# Changing a minibinder against cytochrome c

The binder covers a largely helical surface of cytochrome c from Pseudomonadota, where leucines, isoleucines and a tyrosine lie among polar and charged side chains. All structures and outcomes here are computed predictions, plausible but untested by experiment.

Target sequence: MKKQLYFLAPMLLIFASHYSNSADDTRQWVKLPEKMQHHMLSNMRDHLVTINQILIYMSNDQLDKAADLAEDRLGMTSLESHGASHMAGFMPEGMKKAGSRMHHAASQFALKVEEGELIPAYKALTKVTTACISCHSAYRIH

Starting binder, 91 residues: NDLEKLQKLARKVQAAINNGDLSAFADDDDDDDDEGFSYSKEELELIVPIYDNIVEMLEDTDDKDPELIRSIYKSFKRTVKRAKQKSSSSQ

This is the structural model for those sequences.
């Protein structure tokens, strides 16, 4: 005997697919100095490129390359090397927390994928991209 | 357009997972039959939300780079194709 309880996943996909800015943008505007704004926008594009390249490396059994790329470009190492303290004074706490969750999750992913732990690695990569979405849904920089 | 193709792929993959039948994705793109992971259904179910989040980030950007979108589409489609062939060979 099988009970069909709930199917919320299709509803979430439809909601996410119809996300639009047809109304006034209600996201909190984060004012950054112009050079910092350009740097941030470039980093956002680089994050998308990096995540896709990580997925490609994993699909090709290049797990050490996926781990190295993730730690260098997304992980806690990238936080220290990018002078994040310089930008912290311009960022709301929620934005800083989302960034911290992303960097931490990326370092966890790098550890799991290097060990060949694919299920935990994909769970960690989901946390990376979820942190990205949480920031994009709440804040704008232009 | 390229983003619409990617959005359609995401919906088709989710429907195929729900039906337990990935055979619809075993066609056309034989160029990626190289050495790579074949994913289990469980692994694919973890990968799909990652691609869904990527699609959402692309929808939110002002600059929709078609080369990046095409790369994401190809990697997603390859992942699904390999997932149907998963057995115990991932050891």
């Amino acid at each position: 005997m099988k009970k069909q309880l709930y199917f919320l996943a299709p509803m979430l996909l439809i909601f996410a697919s119809h996300y639009s800015n047809s109304a006034d943008d209600t996201r909190q505007w984060v004012k950054l100095p112009e050079k910092m704004q350009h740097h941030m926008l470039s980093n956002m594009r680089d994050h998308l490129v990096t995540i896709n390249q990580i997925l490609i490396y994993m699909s090709n059994d290049q797990l050490d390359k996926a781990a190295d790329l993730a730690e260098d470009r997304l992980g806690m190492t990238s936080l220290e090397s990018h002078g994040a303290s310089h930008m912290a004074g311009f960022m709301p706490e929620g934005m800083k927390k989302a960034g911290s969750r992303m960097h931490h999750a990326a370092s966890q992913f790098a550890l799991k994928v290097e060990e060949g732990e694919l299920i935990p690695a994909y769970k960690a990569l989901t946390k990376v991209t979820t942190a990205c979405i949480s920031c994009h849904s709440a804040y704008r920089i232009h | 357009n390229d983003l619409e193709k990617l959005q359609k792929l995401a919906r088709k993959v989710q429907a195929a997972i729900n039906n337990g039948d990935l055979s619809a994705f075993a066609d056309d793109d034989d160029d990626d039959d190289d050495e790579g992971f074949s994913y289990s259904k469980e692994e694919l179910e973890l990968i799909v939300p990652i691609y869904d989040n990527i699609v959402e980030m692309l929808e939110d950007t002002d600059d929709k780079d078609p080369e990046l979108i095409r790369s994401i589409y190809k990697s997603f489609k390859r992942t699904v194709k390999r997932a149907k062939q998963k057995s115990s060979s991932s050891q």

The binder's second helix runs across target Leu48, Leu55, Ile119, Tyr122 and Ile133, while its third meets target Val49, Asn52 and Ser59. Each round alters the running best, initially this starting design. Residues belong to the binder unless marked as the target's.

## Phe37Leu + Leu58Arg + Arg78Gly

What does Phe37Leu + Leu58Arg + Arg78Gly do? It is expected to hurt and is dropped. In helix 2, Leu37 keeps phenylalanine's contact with target Leu118 and adds a backbone hydrogen bond to target Ser59, while position 58 still only grazes the target. In helix 3, Gly78 makes no lasting contact and Arg82 loses its hydrogen bond, perhaps because glycine loosens the helix.

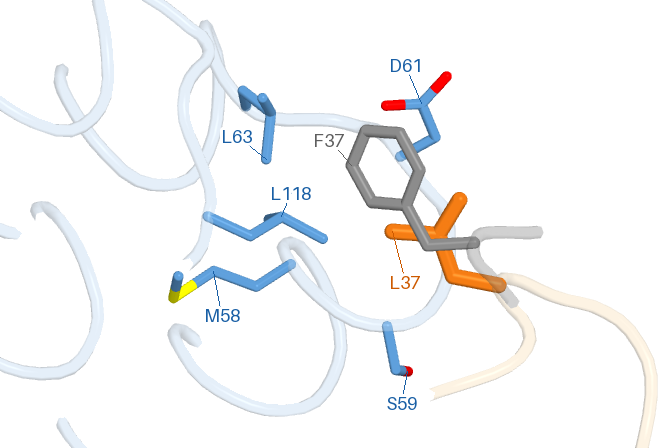
Phe37Leu, with the old side chain gray, the new one orange, and target residues including Ser59 and Leu118 blue. Throughout, dashed lines are the polar contacts of just the one model drawn; some don't hold up in repeat predictions, and the text doesn't count them.

## Glu35Val + Glu43Asp + Leu68Arg

How does Glu35Val + Glu43Asp + Leu68Arg fare? It is predicted to bind far worse and is discarded. Position 35 stays off the interface, and the shorter Asp43 nearly loses target Ile119. Arg68 in helix 3 still meets target Val49, but placing charge against that nonpolar residue may outweigh a new salt bridge from Asp62 to target Arg45.

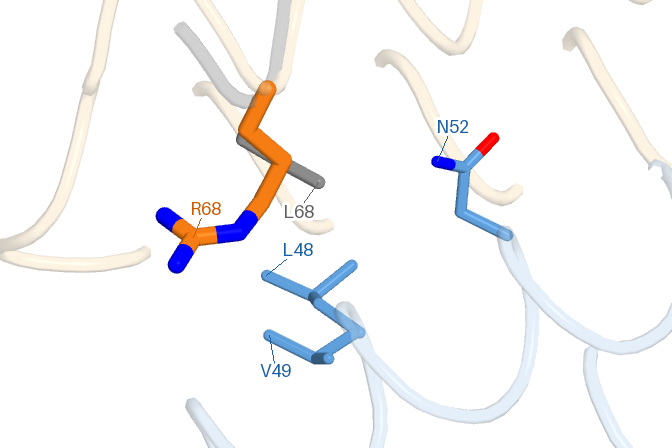
Leu68Arg beside target Leu48, Val49 and Asn52.

## Leu46Glu + Arg82Thr

Does Leu46Glu + Arg82Thr make a difference? Predicted binding is about the same, so the running best stays. Glu46 trades packing against target Tyr122 for a salt bridge to target Lys123. That gain may offset losing Arg82's hydrogen bond to target Ser59 and Asp60's links to target Arg27 and His136.

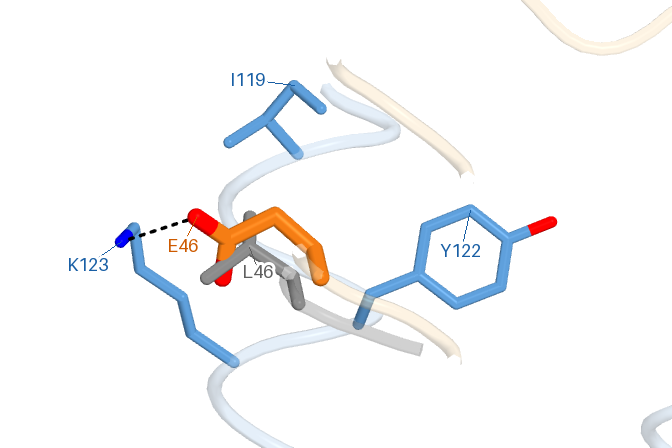
Leu46Glu with target Ile119, Tyr122 and Lys123.

## Asp52Glu + Arg82Glu

What follows from Asp52Glu + Arg82Glu? The pair is expected to reduce affinity and is not kept. Position 52 remains out of contact, and Glu82 gives up the hydrogen bond to the backbone of target Ser59. Threonine lost that bond too, so the negative charge may be the greater problem.

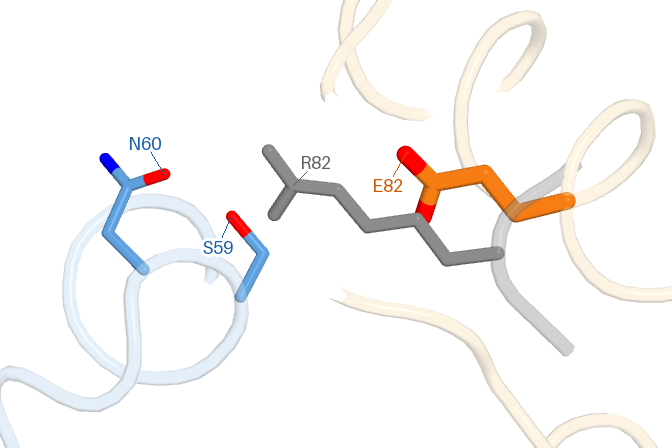
Arg82Glu near target Ser59 and Asn60.

## Glu42Pro + Ile50Pro + Asp52Gln

How does helix 2 take Glu42Pro + Ile50Pro + Asp52Gln? The design is roughly level by the score and is not adopted. Pro42 releases target Ile119, Pro50 loses target Leu55 but keeps target Leu125 and Thr126, and Gln52 stays clear. New packing by Ile47, Pro49 and Ile54 may compensate, although proline usually disrupts helices.

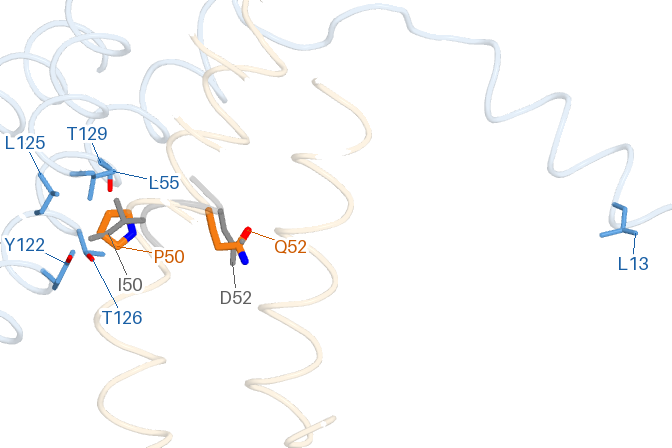
Ile50Pro + Asp52Gln with target Leu55, Tyr122, Leu125 and Thr126.

## Glu43Gln + Ile54Val + Leu68Pro

What happens with Glu43Gln + Ile54Val + Leu68Pro? The design is far inferior by the score and is set aside. The original residues rest against target Ile119, Ile51 and Val49, respectively, but the changed binder cannot be placed reliably. Proline may distort helix 3, though no single change can be blamed.

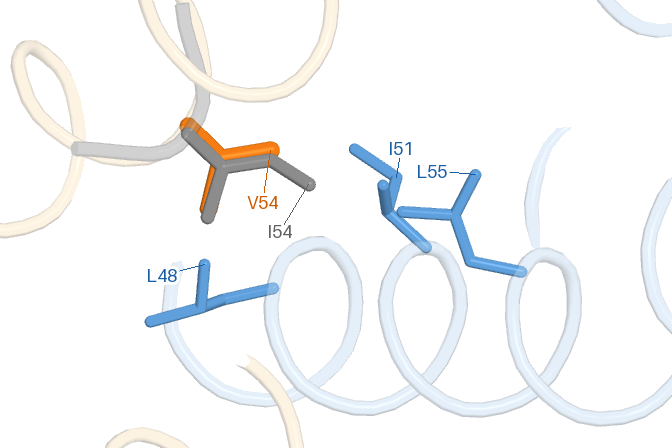
Ile54Val with target Leu48, Ile51 and Leu55.

## Glu43Ile + Arg78Tyr

Does Glu43Ile + Arg78Tyr shift the prediction? Expected affinity hardly moves, and neither change is kept. Ile43 holds target Ile119 and adds target Tyr122, while Tyr78 settles against target Ser59, which arginine only brushed. The added contacts do not explain the flat result.

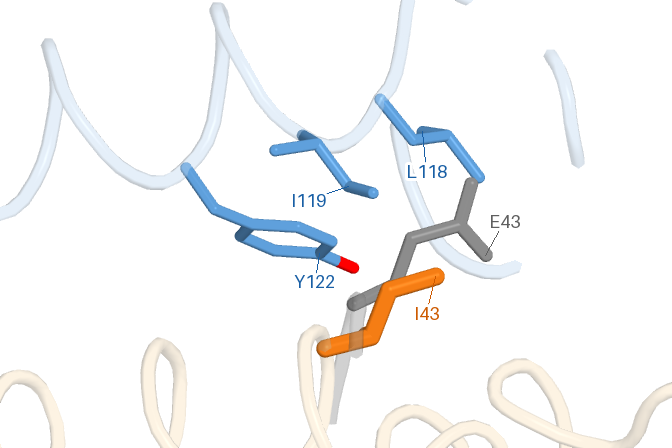
Glu43Ile beside target Leu118, Ile119 and Tyr122.

## Tyr39Lys + Thr79Ser

Where does Tyr39Lys + Thr79Ser lead? It is predicted to bind better and becomes the running best. Lys39 in helix 2 abandons tyrosine's packing against target Ser59 and Tyr122. Ser79 in helix 3 lightly touches both, plus target Leu55, whereas threonine grazed only target Ser59.

Meanwhile, Glu43 reaches target Tyr122 and Arg82 forms a salt bridge with target Asp61. Removing bulk may let these neighbors settle, but the credit belongs to the pair.

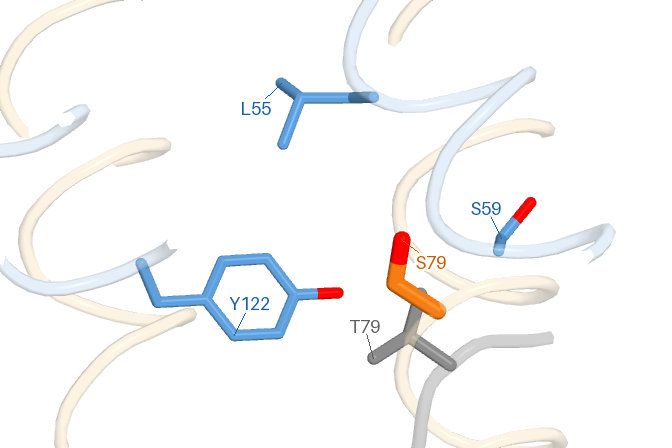
Thr79Ser with target Leu55, Ser59 and Tyr122.

## Thr61Val + Lys86Arg

What do the loop changes Thr61Val + Lys86Arg bring? They leave predicted binding much as it was and are not carried forward. Val61 meets target Arg45, where threonine only skimmed target Leu48. Unlike lysine, Arg86 engages target Asp61, Leu118 and the backbone of target Met58 and Ser59, yet these contacts bring no evident benefit.

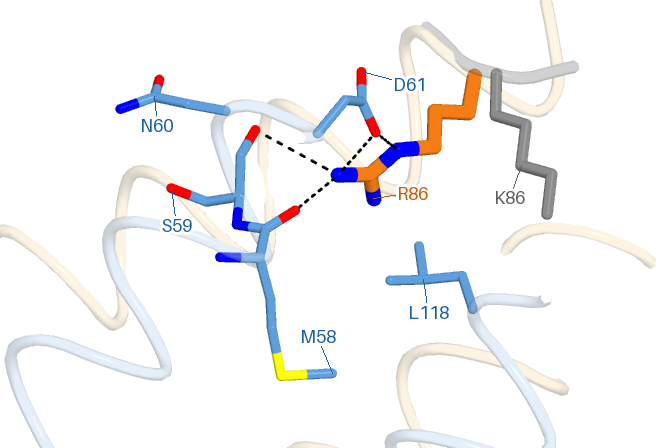
Lys86Arg among target Met58, Ser59, Asp61 and Leu118.

## Glu42Gln + Tyr51His + Arg78Gln

Will Glu42Gln + Tyr51His + Arg78Gln help or hurt? It is expected to hurt and is dropped. Gln42 and Gln78 preserve contacts with target Ile119 and Ser59, respectively, but His51 in helix 2 loses target Leu55. The smaller, more polar ring plausibly covers that leucine less well.

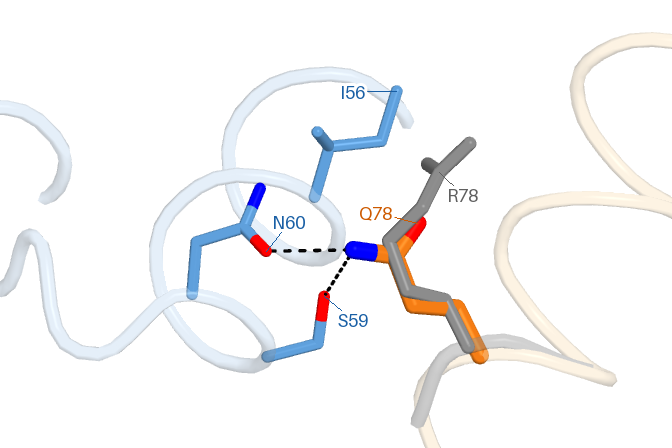
Arg78Gln near target Ile56, Ser59 and Asn60.

## Ile50Tyr + Asp60Leu

How does Ile50Tyr + Asp60Leu compare? It is expected to reduce affinity greatly and is rejected. Beforehand, Ile50 nestles among target Leu55, Tyr122, Leu125 and Thr126, and Asp60 bonds with target Arg27 and His136. Afterward, no trustworthy arrangement emerges. Tyrosine may be too bulky here, and leucine cannot supply aspartate's polar bonds.

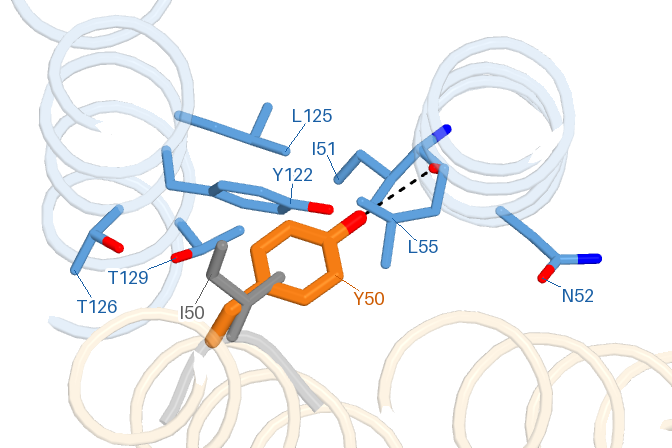
Ile50Tyr with target Leu55, Tyr122, Leu125 and Thr126.

## Ser79Arg + Lys86Leu

What comes of Ser79Arg + Lys86Leu? It is predicted to bind much worse, so Ser79 and Lys86 remain. Arg79 presses against target Ser59 and hydrogen-bonds to target Tyr122, while position 86 stays unengaged. However, Ile50 loses target Leu55 and Asp60 loses its polar bonds, suggesting that the long arginine displaces the binder.

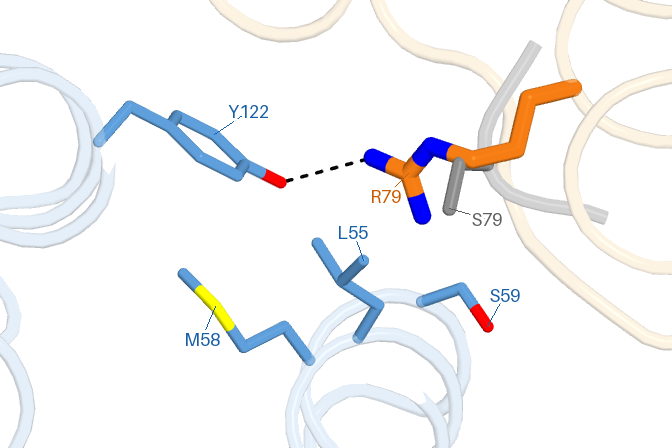
Ser79Arg beside target Leu55, Met58, Ser59 and Tyr122.

## Glu56Gln + Arg78Asn

Does Glu56Gln + Arg78Asn matter? It is about equal by the score, and the running best stands. Gln56 lies against target Ile133 as glutamate did, and Asn78 draws back from target Ser59. Neither original charge appears essential.

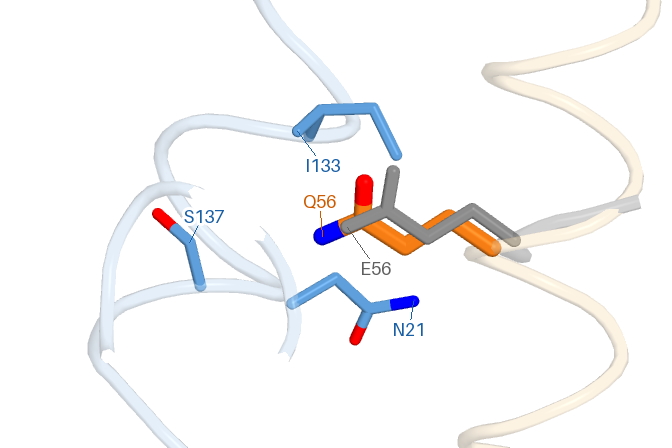
Glu56Gln with target Asn21, Ile133 and Ser137.

## Glu43Met + Ile47Gly + Tyr51Ala

What is the effect of Glu43Met + Ile47Gly + Tyr51Ala? It is expected to hurt severely and is discarded. Met43 adds contact with target Ile119, but Gly47 loses target Tyr122, Ala51 loses target Leu55, and Ile50 loses both. Stripping these side chains probably hollows out the nonpolar interface, and glycine may also weaken helix 2.

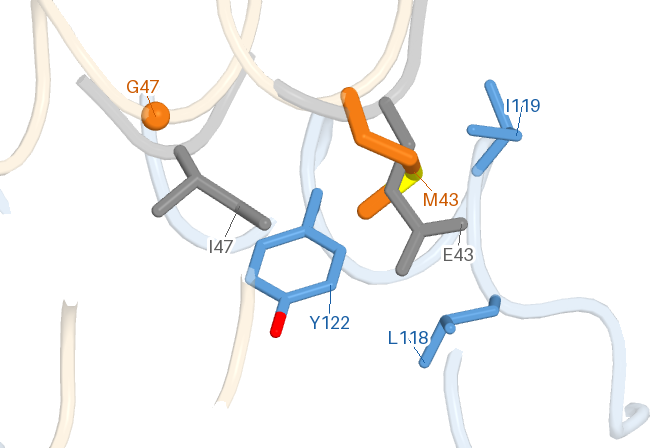
Glu43Met + Ile47Gly near target Leu118, Ile119 and Tyr122.

## Glu43Lys + Ser79Asn

How does Glu43Lys + Ser79Asn turn out? It is predicted to bind about as well and is not retained. Position 43 shifts from target Tyr122 to target Ile119. Asn79 turns serine's light touches into hydrogen bonds with target Tyr122 and the backbone of target Leu55, suggesting that a compact polar residue fits here.

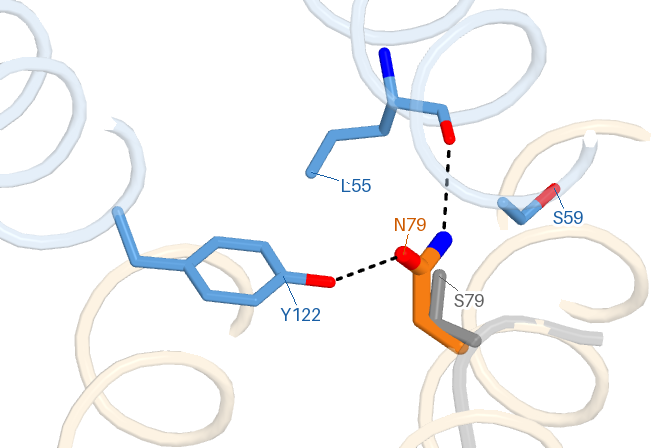
Ser79Asn with target Leu55, Ser59 and Tyr122.

## Arg82Lys + Lys86Arg

What does the exchange Arg82Lys + Lys86Arg do? Expected affinity is essentially unchanged, as is the running best. Lys82 keeps target Ser59, while the previously unengaged Arg86 takes over the salt bridge to target Asp61 and the packing against target Leu118. One arginine seems to stand in for the other.

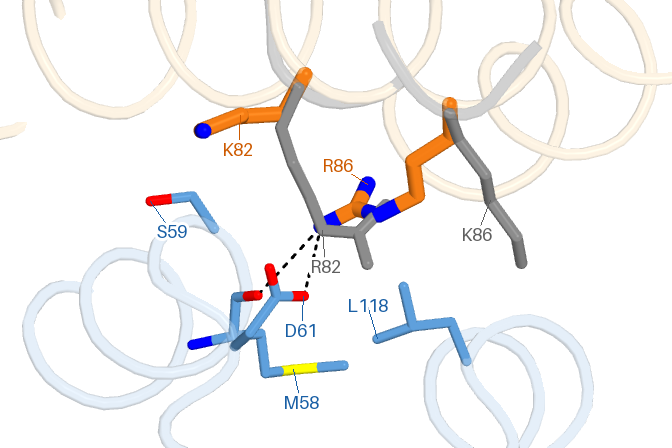
Arg82Lys + Lys86Arg beside target Met58, Ser59, Asp61 and Leu118.

## Ala10Val + Glu43Met + Asp52Arg

How does Ala10Val + Glu43Met + Asp52Arg fare? It is expected to enhance affinity and becomes the running best. Positions 10, in helix 1, and 52 make no lasting target contact before or after. Where Glu43 met only target Tyr122, Met43 also covers target Leu118 and Ile119. Elsewhere, Asp60 gains a backbone hydrogen bond to target His142, and Ile50 loses target Tyr122.

Flexible, nonpolar methionine plausibly suits this patch. Its contribution is not isolated, however, and it did not rescue Ile47Gly + Tyr51Ala.

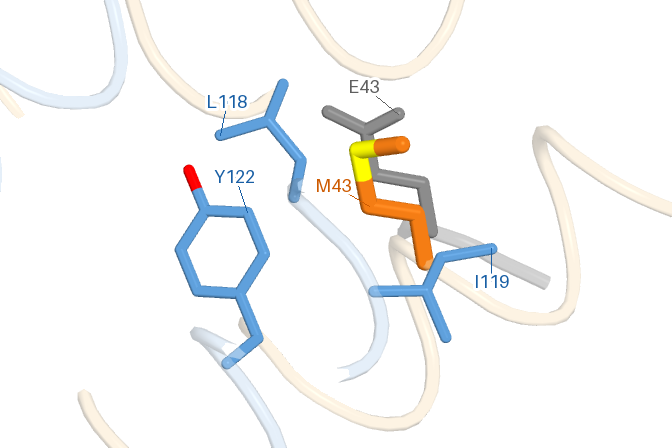
Glu43Met with target Leu118, Ile119 and Tyr122.

## The resulting design

The overall best carries Ala10Val + Tyr39Lys + Glu43Met + Asp52Arg + Thr79Ser. It is predicted to bind better than the start, and its interface is modelled with confidence.

Final sequence: NDLEKLQKLVRKVQAAINNGDLSAFADDDDDDDDEGFSKSKEMLELIVPIYRNIVEMLEDTDDKDPELIRSIYKSFKRSVKRAKQKSSSSQ

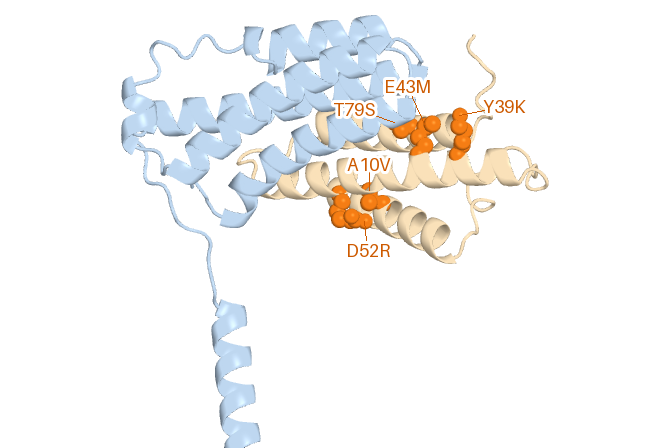
The whole final complex, with the target pale blue, the binder pale orange, and side chains that differ from the start as orange spheres.

## What this target wants

The predictions favor a nonpolar face on helix 2. Met43, Leu46 and Ile47 gather around target Tyr122, Ile50 and Tyr51 cover target Leu55, and Ile54, Met57 and Leu58 extend over target Ile51 and Leu48. From helix 3, Leu68 meets target Val49.

Polar contacts border this face: Asn53 with target Thr129, Asp60 with target His136, Asp65 with target Arg45, and Ser71 and Ser75 with target Asn52. The predictions also favor a small polar residue at 79, together with Lys39, and an arginine within reach of target Asp61.

Because changes came in groups, the cautions are inferences. Avoid bulky replacements at 50 and 79, shrinking 47 and 51 together, arginine or proline at 68, and negative charge at 82. Extra contacts alone often leave predicted binding unchanged, so preserve the central nonpolar packing first.